Recognition of an archaeal aspartyl protease by a minibinder

A protein surface that mixes hydrophobic side chains with charges and exposed backbone poses a double problem: a partner must cover the nonpolar parts while compensating any polar group it takes out of water. The site considered here, on an aspartyl protease from a Euryarchaeota archaeon, posed that problem to a 91-residue minibinder.

Target sequence: MGLFKVRVRVFNLAQEQHGKEVELVVDTGATYPVIPRTLADELGIRPMEERTFTLADGSRLSRQMGWAGLSYDGRKMPSLVVLGEMEDIPLLGALALEGLGFEVDPVTKTLRPATQFLL

Starting binder sequence: GLEIILVNWDIFIRLLAAYLEAIIGKKEVKKDLPSKKYEDEKGRAVIEVDGKKYILAPPSFQKMSKKSKKYYAEEFEIAILYAVENGIKIN

Co-folded model of the target and the binder:
């Protein structure tokens, strides 16, 4: 299965009109979305805490985290996101996929809406 | 029984935005209101505070993993307590 990208609107939680679409690689193995740090700066999404991640080779890296709004296909949610450096691939991770209510269709390389319930 | 308030993503965004702006503005965040937190029979995060039940119930809830539910429950509690202490309308 090849990689696929989706266009997601990233916005400032306090100022929803401050948002911009960005291409994100869909990666169900990533917990958090990764957005470019430069996009976060442009939108006023501030670093709130630092987190350390363990890479596949056992090495560690640290990145700043921030709170962003995510919107896709008429659905939106708040999400903690990694503020990615230049070398990081912008990603749409499991937290956001689940929160927005989408499933990966690996055959068509698309996101399909999951069943939602009024609770 | 207590009044029940269902909180979807739109409401949560508004409450979380207010909390984050307070942290940035270095406003005092008072966190001493008596509260209870737990999961209901459907596994939803519930915060009881000031005589009301606030339930995190976005439409995607039932499809979320246990890890994701736990993550959002923690932030939900913080946003609810901040809003109640500061008189922010939750609806």
């Amino acid at each position: 299965m090849g990689l696929f990208k989706v266009r997601v609107r990233v916005f400032n939680l306090a100022q929803e009109q401050h948002g911009k679409e960005v291409e994100l690689v869909v990666d169900t193995g990533a917990t958090y979305p990764v957005i470019p740090r430069t996009l976060a700066d442009e939108l006023g999404i501030r670093p709130m805490e630092e987190r350390t991640f363990t890479l596949a080779d056992g090495s560690r890296l640290s990145r700043q985290m921030g709170w962003a709004g995510l919107s896709y296909d008429g659905r939106k949610m708040p999400s903690l996101v990694v503020l990615g450096e230049m070398e990081d691939i912008p990603l749409l991770g499991a937290l956001a996929l689940e929160g927005l209510g989408f499933e990966v269709d690996p055959v068509t390389k698309t996101l399909r809406p999951a069943t939602q319930f009024l609770l | 029984g207590l009044e029940i308030i269902l909180v979807n993503w739109d409401i949560f965004i508004r409450l979380l935005a207010a909390y984050l702006e307070a942290i940035i503005g270095k406003k005092e965040v008072k966190k001493d209101l008596p509260s209870k937190k737990y999961e209901d029979e459907k596994g939803r995060a519930v915060i009881e505070v000031d005589g009301k039940k606030y339930i995190l119930a976005p439409p995607s809830f039932q499809k979320m993993s246990k890890k994701s539910k736990k993550y959002y429950a923690e932030e939900f509690e913080i946003a609810i307590l901040y809003a109640v202490e500061n008189g922010i309308k939750i609806n």

At the outset, the binder's first helix lay across target residues L13, W67, K76, M77 and P78. A binder loop ran past target F117, G99 and E98, and the second helix reached target W67, M77, L80 and L95. All structures, and all judgments of whether an edit strengthened, weakened or preserved binding, came from computation rather than measurement.

1. With L to Q at position 20, predicted engagement of the target persisted essentially unchanged. In the first helix, leucine had rested against target W67, whereas glutamine only grazed it and its neighbors. That hydrophobic contact appeared dispensable, and the starting design remained the running best.

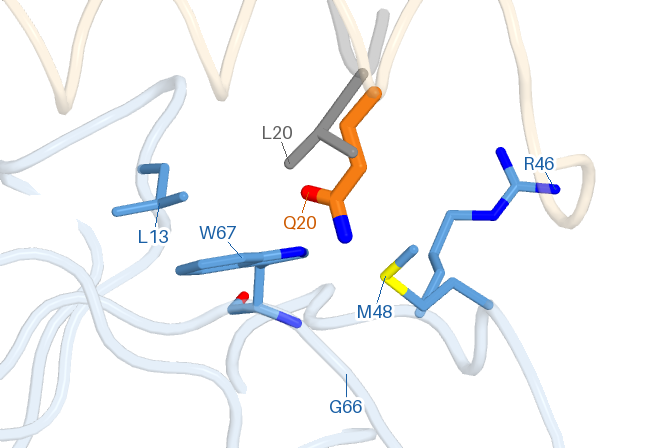
L to Q at position 20, with the old side chain gray, the new one orange, and target L13, R46, M48, G66 and W67 blue. Each close-up shows one of several predicted models, with close polar atoms joined by dashes; only those that persist from model to model count as bonds in the text.

2. The complex formed by the mutant bearing E to F at position 75 was predicted to be about as tight as with the running best. Both side chains reached from the second helix to target W67. An aromatic partner for that tryptophan brought no evident net benefit, and the edit was dropped.

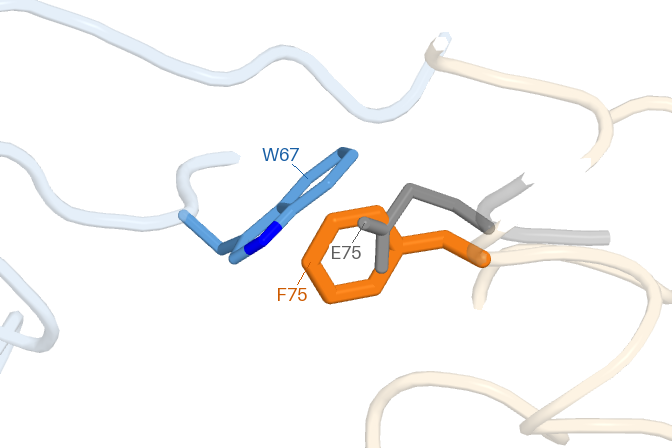
E to F at position 75, beside target W67.

3. With Q to K at position 62, the binder's modelled hold on the target was unchanged. Lysine lay against target F117 as glutamine had, suggesting that this loop contact relied on the methylene groups common to both. Glutamine was retained.

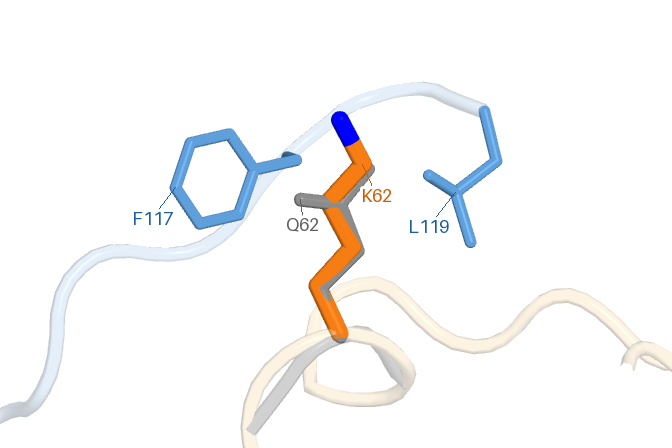
Q to K at position 62, with target F117 and L119.

4. For the mutant combining L to I at position 6 with I to T at position 24, computed engagement stayed much the same. The first edit removed a marginal contact between the binder's first strand and target L119, while the smaller, more polar threonine in the first helix still met target R46. Neither edit was kept.

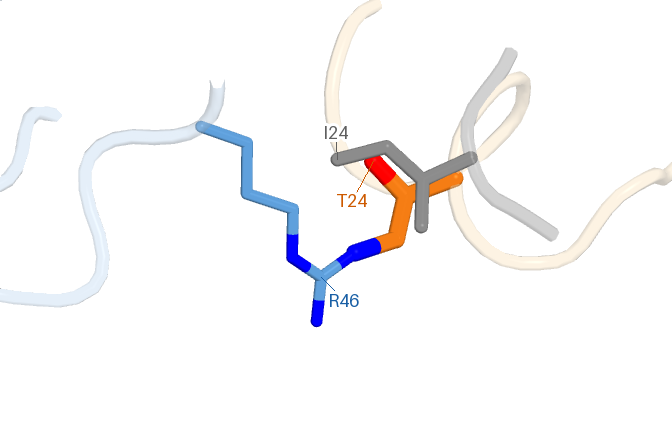
I to T at position 24, beside target R46.

5. With D to E at position 10 and I to V at position 13, the complex was predicted to be far looser than with the running best. In the first helix, aspartate had formed a salt bridge with target K76, which glutamate scarcely touched. Valine, one carbon smaller than isoleucine, kept target L13, M77 and P78 but also lost K76. Withdrawal from this lysine plausibly contributed, although the pair alone could not apportion blame. Both edits were discarded.

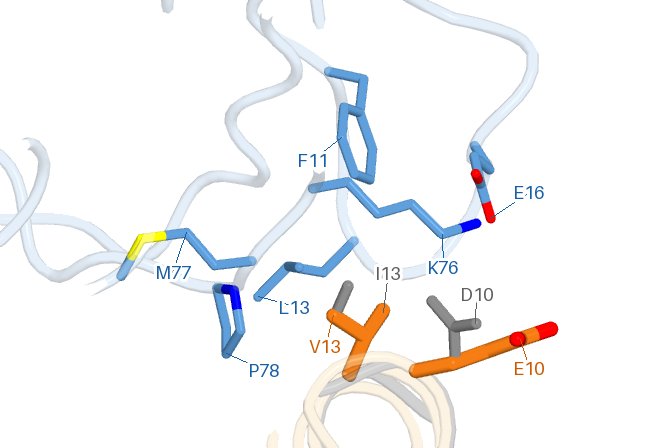
D to E at position 10 and I to V at position 13, among target F11, L13, E16, K76, M77 and P78.

6. With L to Q at position 20 and Y to F at position 72, the binder's predicted hold tightened. In the second helix, tyrosine had touched target M77 and hydrogen-bonded to the backbone of target P78. Phenylalanine gave up that bond and settled against target M77 and L95, while the glutamine met target M48 and W67. Because the glutamine alone had been neutral, the gain probably came from phenylalanine, by itself or in combination. A hydroxyl in nonpolar surroundings can cost more to dehydrate than its hydrogen bond repays. This mutant became the running best, carrying both edits forward.

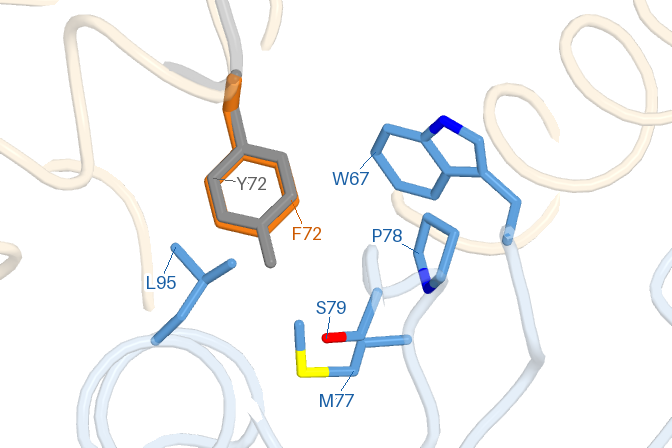
Y to F at position 72, with target W67, M77, P78, S79 and L95.

7. For the mutant with I to Y at position 13 and S to T at position 60, modelled engagement waned sharply. Tyrosine made hydrogen bonds to target E16 and K76 but lost isoleucine's contacts with target F11 and M77. In the loop, threonine preserved serine's bond to the backbone of target G99 and added contact with G99 and G101. Poorer hydrophobic fit at position 13 was a plausible cause, though crowding by threonine could not be excluded. The pair was rejected.

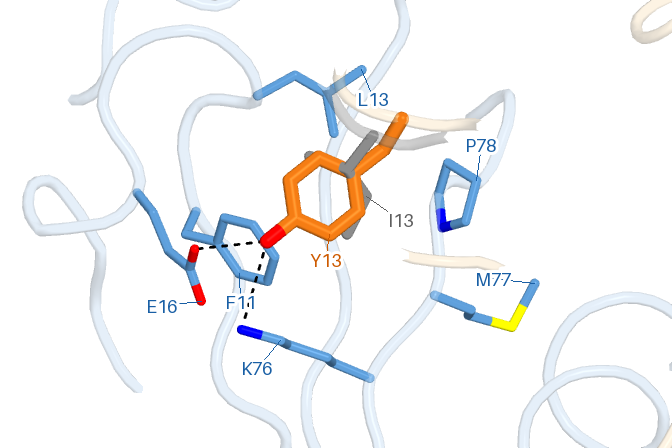
I to Y at position 13, among target F11, L13, E16, K76, M77 and P78.

8. The complex bearing W to Y at binder position 9 was computed to be looser than with the running best. This first-helix tryptophan had covered target M77, P78 and G99 and donated a hydrogen bond to the G99 backbone. Tyrosine reached only M77 and P78, and the backbone bond between binder P59 and target F117 also disappeared. The indole's reach and its NH group probably both mattered, and tryptophan stayed.

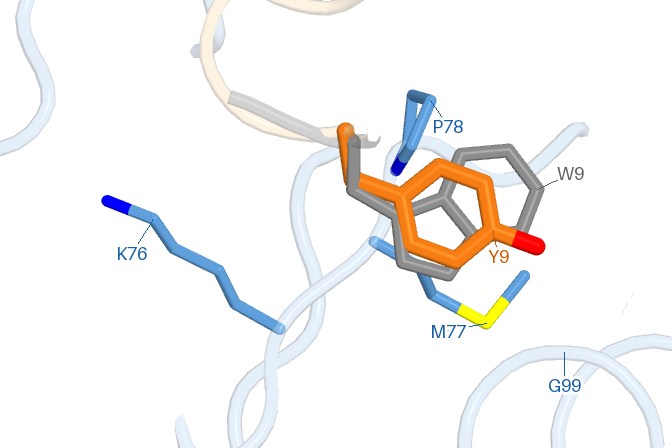
W to Y at position 9, with target K76, M77, P78 and G99.

9. With I to V at position 47, the expected hold on the target was unchanged. Neither residue made a lasting target contact from this site in the third strand, and the edit was not adopted.

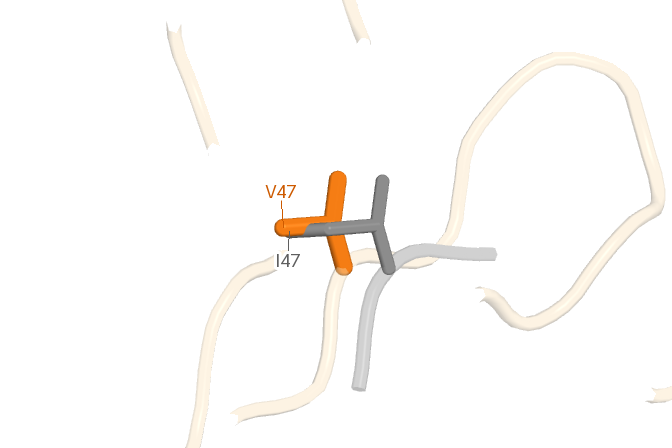
I to V at position 47, with no target residue near enough to be drawn.

10. With D to E at position 10 alone, predicted engagement persisted at about the same level. Glutamate this time maintained the salt bridge with target K76, although it lay near the like charge of target E16. This pointed to valine, or the combination, as the liability in mutant 5, with the caveat that the running best had since changed. Aspartate was retained.

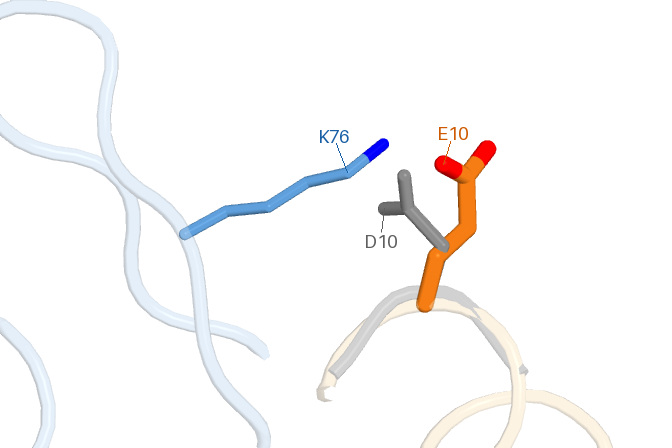
D to E at position 10, beside target K76.

11. The complex bearing Y to F at binder position 71 was predicted to be tighter than with the running best. Tyrosine had lain against target Y32, L80 and L95. Phenylalanine kept both leucines and exchanged Y32 for target W67. As at the adjacent second-helix position, a ring without a hydroxyl seemed better matched to this hydrophobic patch. The mutant became the running best.

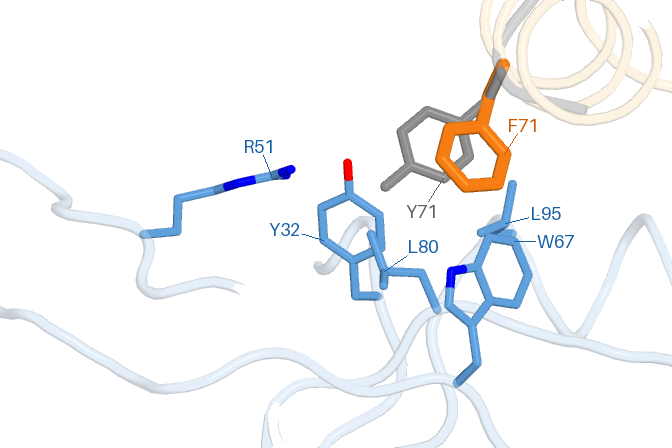
Y to F at position 71, with target Y32, R51, W67, L80 and L95.

12. With I to V at position 47, now made in the new running best, the modelled hold was unchanged. The position still had no steady contact with the target, and isoleucine stayed.

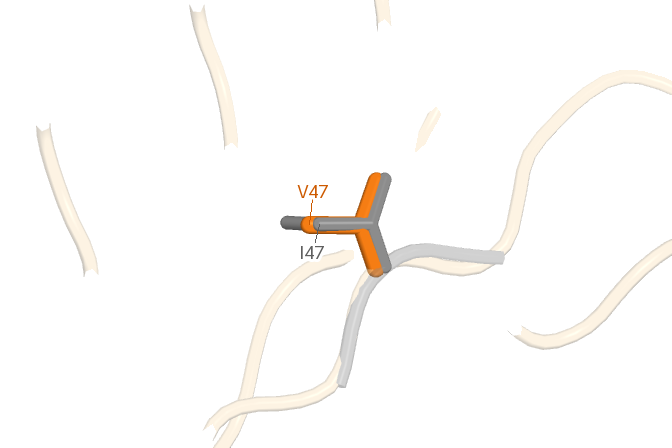
I to V at position 47, with no target residue within drawing distance.

13. For the mutant with P to L at position 59 and S to R at position 68, computed engagement fell steeply. The loop proline had rested on target Q116 and shared a backbone hydrogen bond with target F117, whereas leucine only brushed them. In the second helix, arginine replaced serine's hydrogen bond to target E98 with a salt bridge, while the backbone bond from binder S65 to that glutamate vanished. The new charge pair apparently could not offset a disturbed loop. Either edit might have been responsible, and neither was kept.

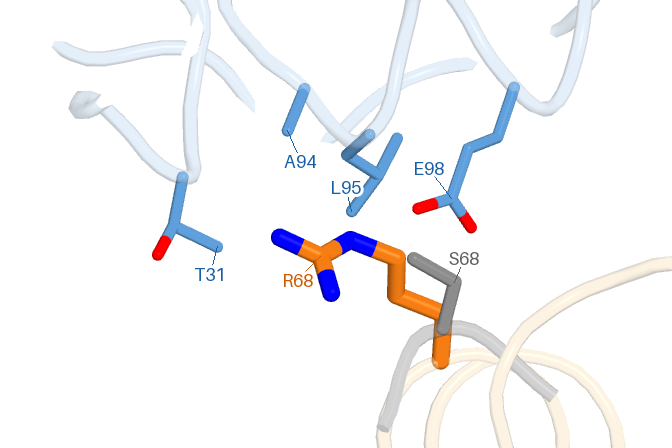
S to R at position 68, with target T31, A94, L95 and E98.

14. With F to Y at position 61 and S to T at position 68, the predicted complex was about as tight as with the running best. Neither aromatic residue in the loop held a steady target contact. Threonine preserved the hydrogen bond to target E98, suggesting that either small hydroxyl side chain could serve. The running best stood.

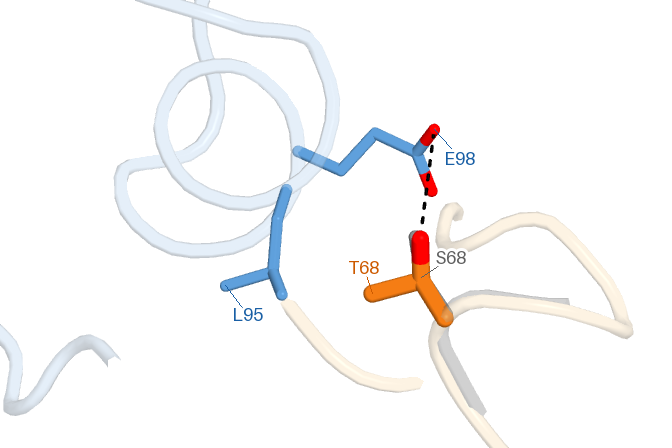
S to T at position 68, beside target L95 and E98.

15. With W to H at position 9, the binder's predicted hold loosened. Histidine touched target K76 and M77 and bonded to the K76 backbone, but lost target P78 and G99. As with tyrosine, binder P59 lost its backbone bond to target F117, so tryptophan may also have helped to seat the loop. The edit was discarded.

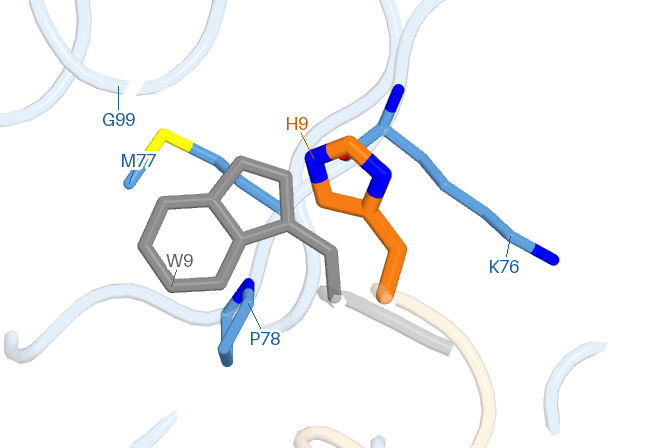
W to H at position 9, with target K76, M77, P78 and G99.

16. For the mutant with K to F at position 63 and M to N at position 64, expected engagement waned greatly. Lysine had lain on target F117, whereas phenylalanine lay on target E98 and G99. Asparagine retained little of methionine's contact with E98. The loop also lost the hydrogen bonds from binder P59 and S60 to the target backbone, suggesting a wider displacement that could not be assigned to either edit. Both were rejected.

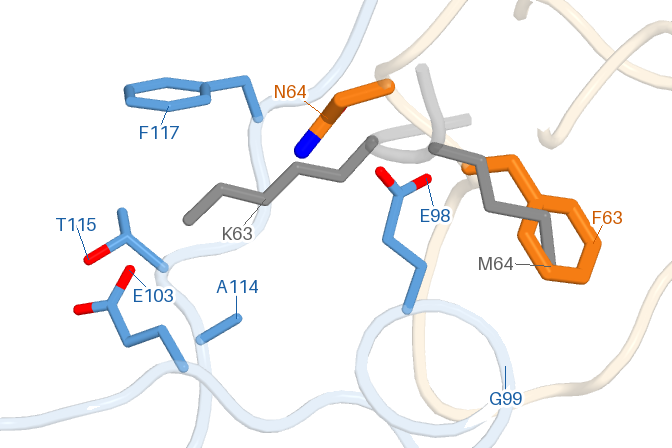
K to F at position 63 and M to N at position 64, with target E98, G99, E103, A114, T115 and F117.

The best design overall was mutant 11, which carried L to Q at position 20 and Y to F at positions 71 and 72. It was predicted to bind far better than the starting design, and its interface was modelled with confidence.

Final binder sequence: GLEIILVNWDIFIRLLAAYQEAIIGKKEVKKDLPSKKYEDEKGRAVIEVDGKKYILAPPSFQKMSKKSKKFFAEEFEIAILYAVENGIKIN

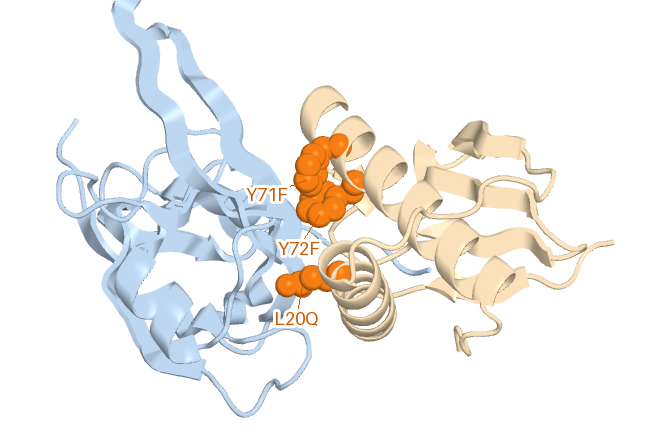
The final complex, with the target pale blue, the binder pale orange, and side chains that differ from the start as orange spheres.

For this target, the predictions favored phenylalanine over tyrosine at binder positions 71 and 72, against the hydrophobic patch of target W67, M77, L80 and L95. In the first helix, they favored tryptophan at position 9 to span target M77, P78 and G99, and probably isoleucine at 13, while either acidic residue at 10 could pair with target K76. They also favored a loop whose P59 and S60 remained bonded to the backbone of target F117 and G99, and accepted serine or threonine at 68 beside target E98. The edits tried at binder positions 6, 20, 24, 47, 61, 62 and 75 made little difference. The changes to avoid were smaller rings at position 9 and, on the less certain evidence of paired edits, a shorter or bulky polar residue at 13 and substitutions that cost the loop its hydrogen bonds to the target.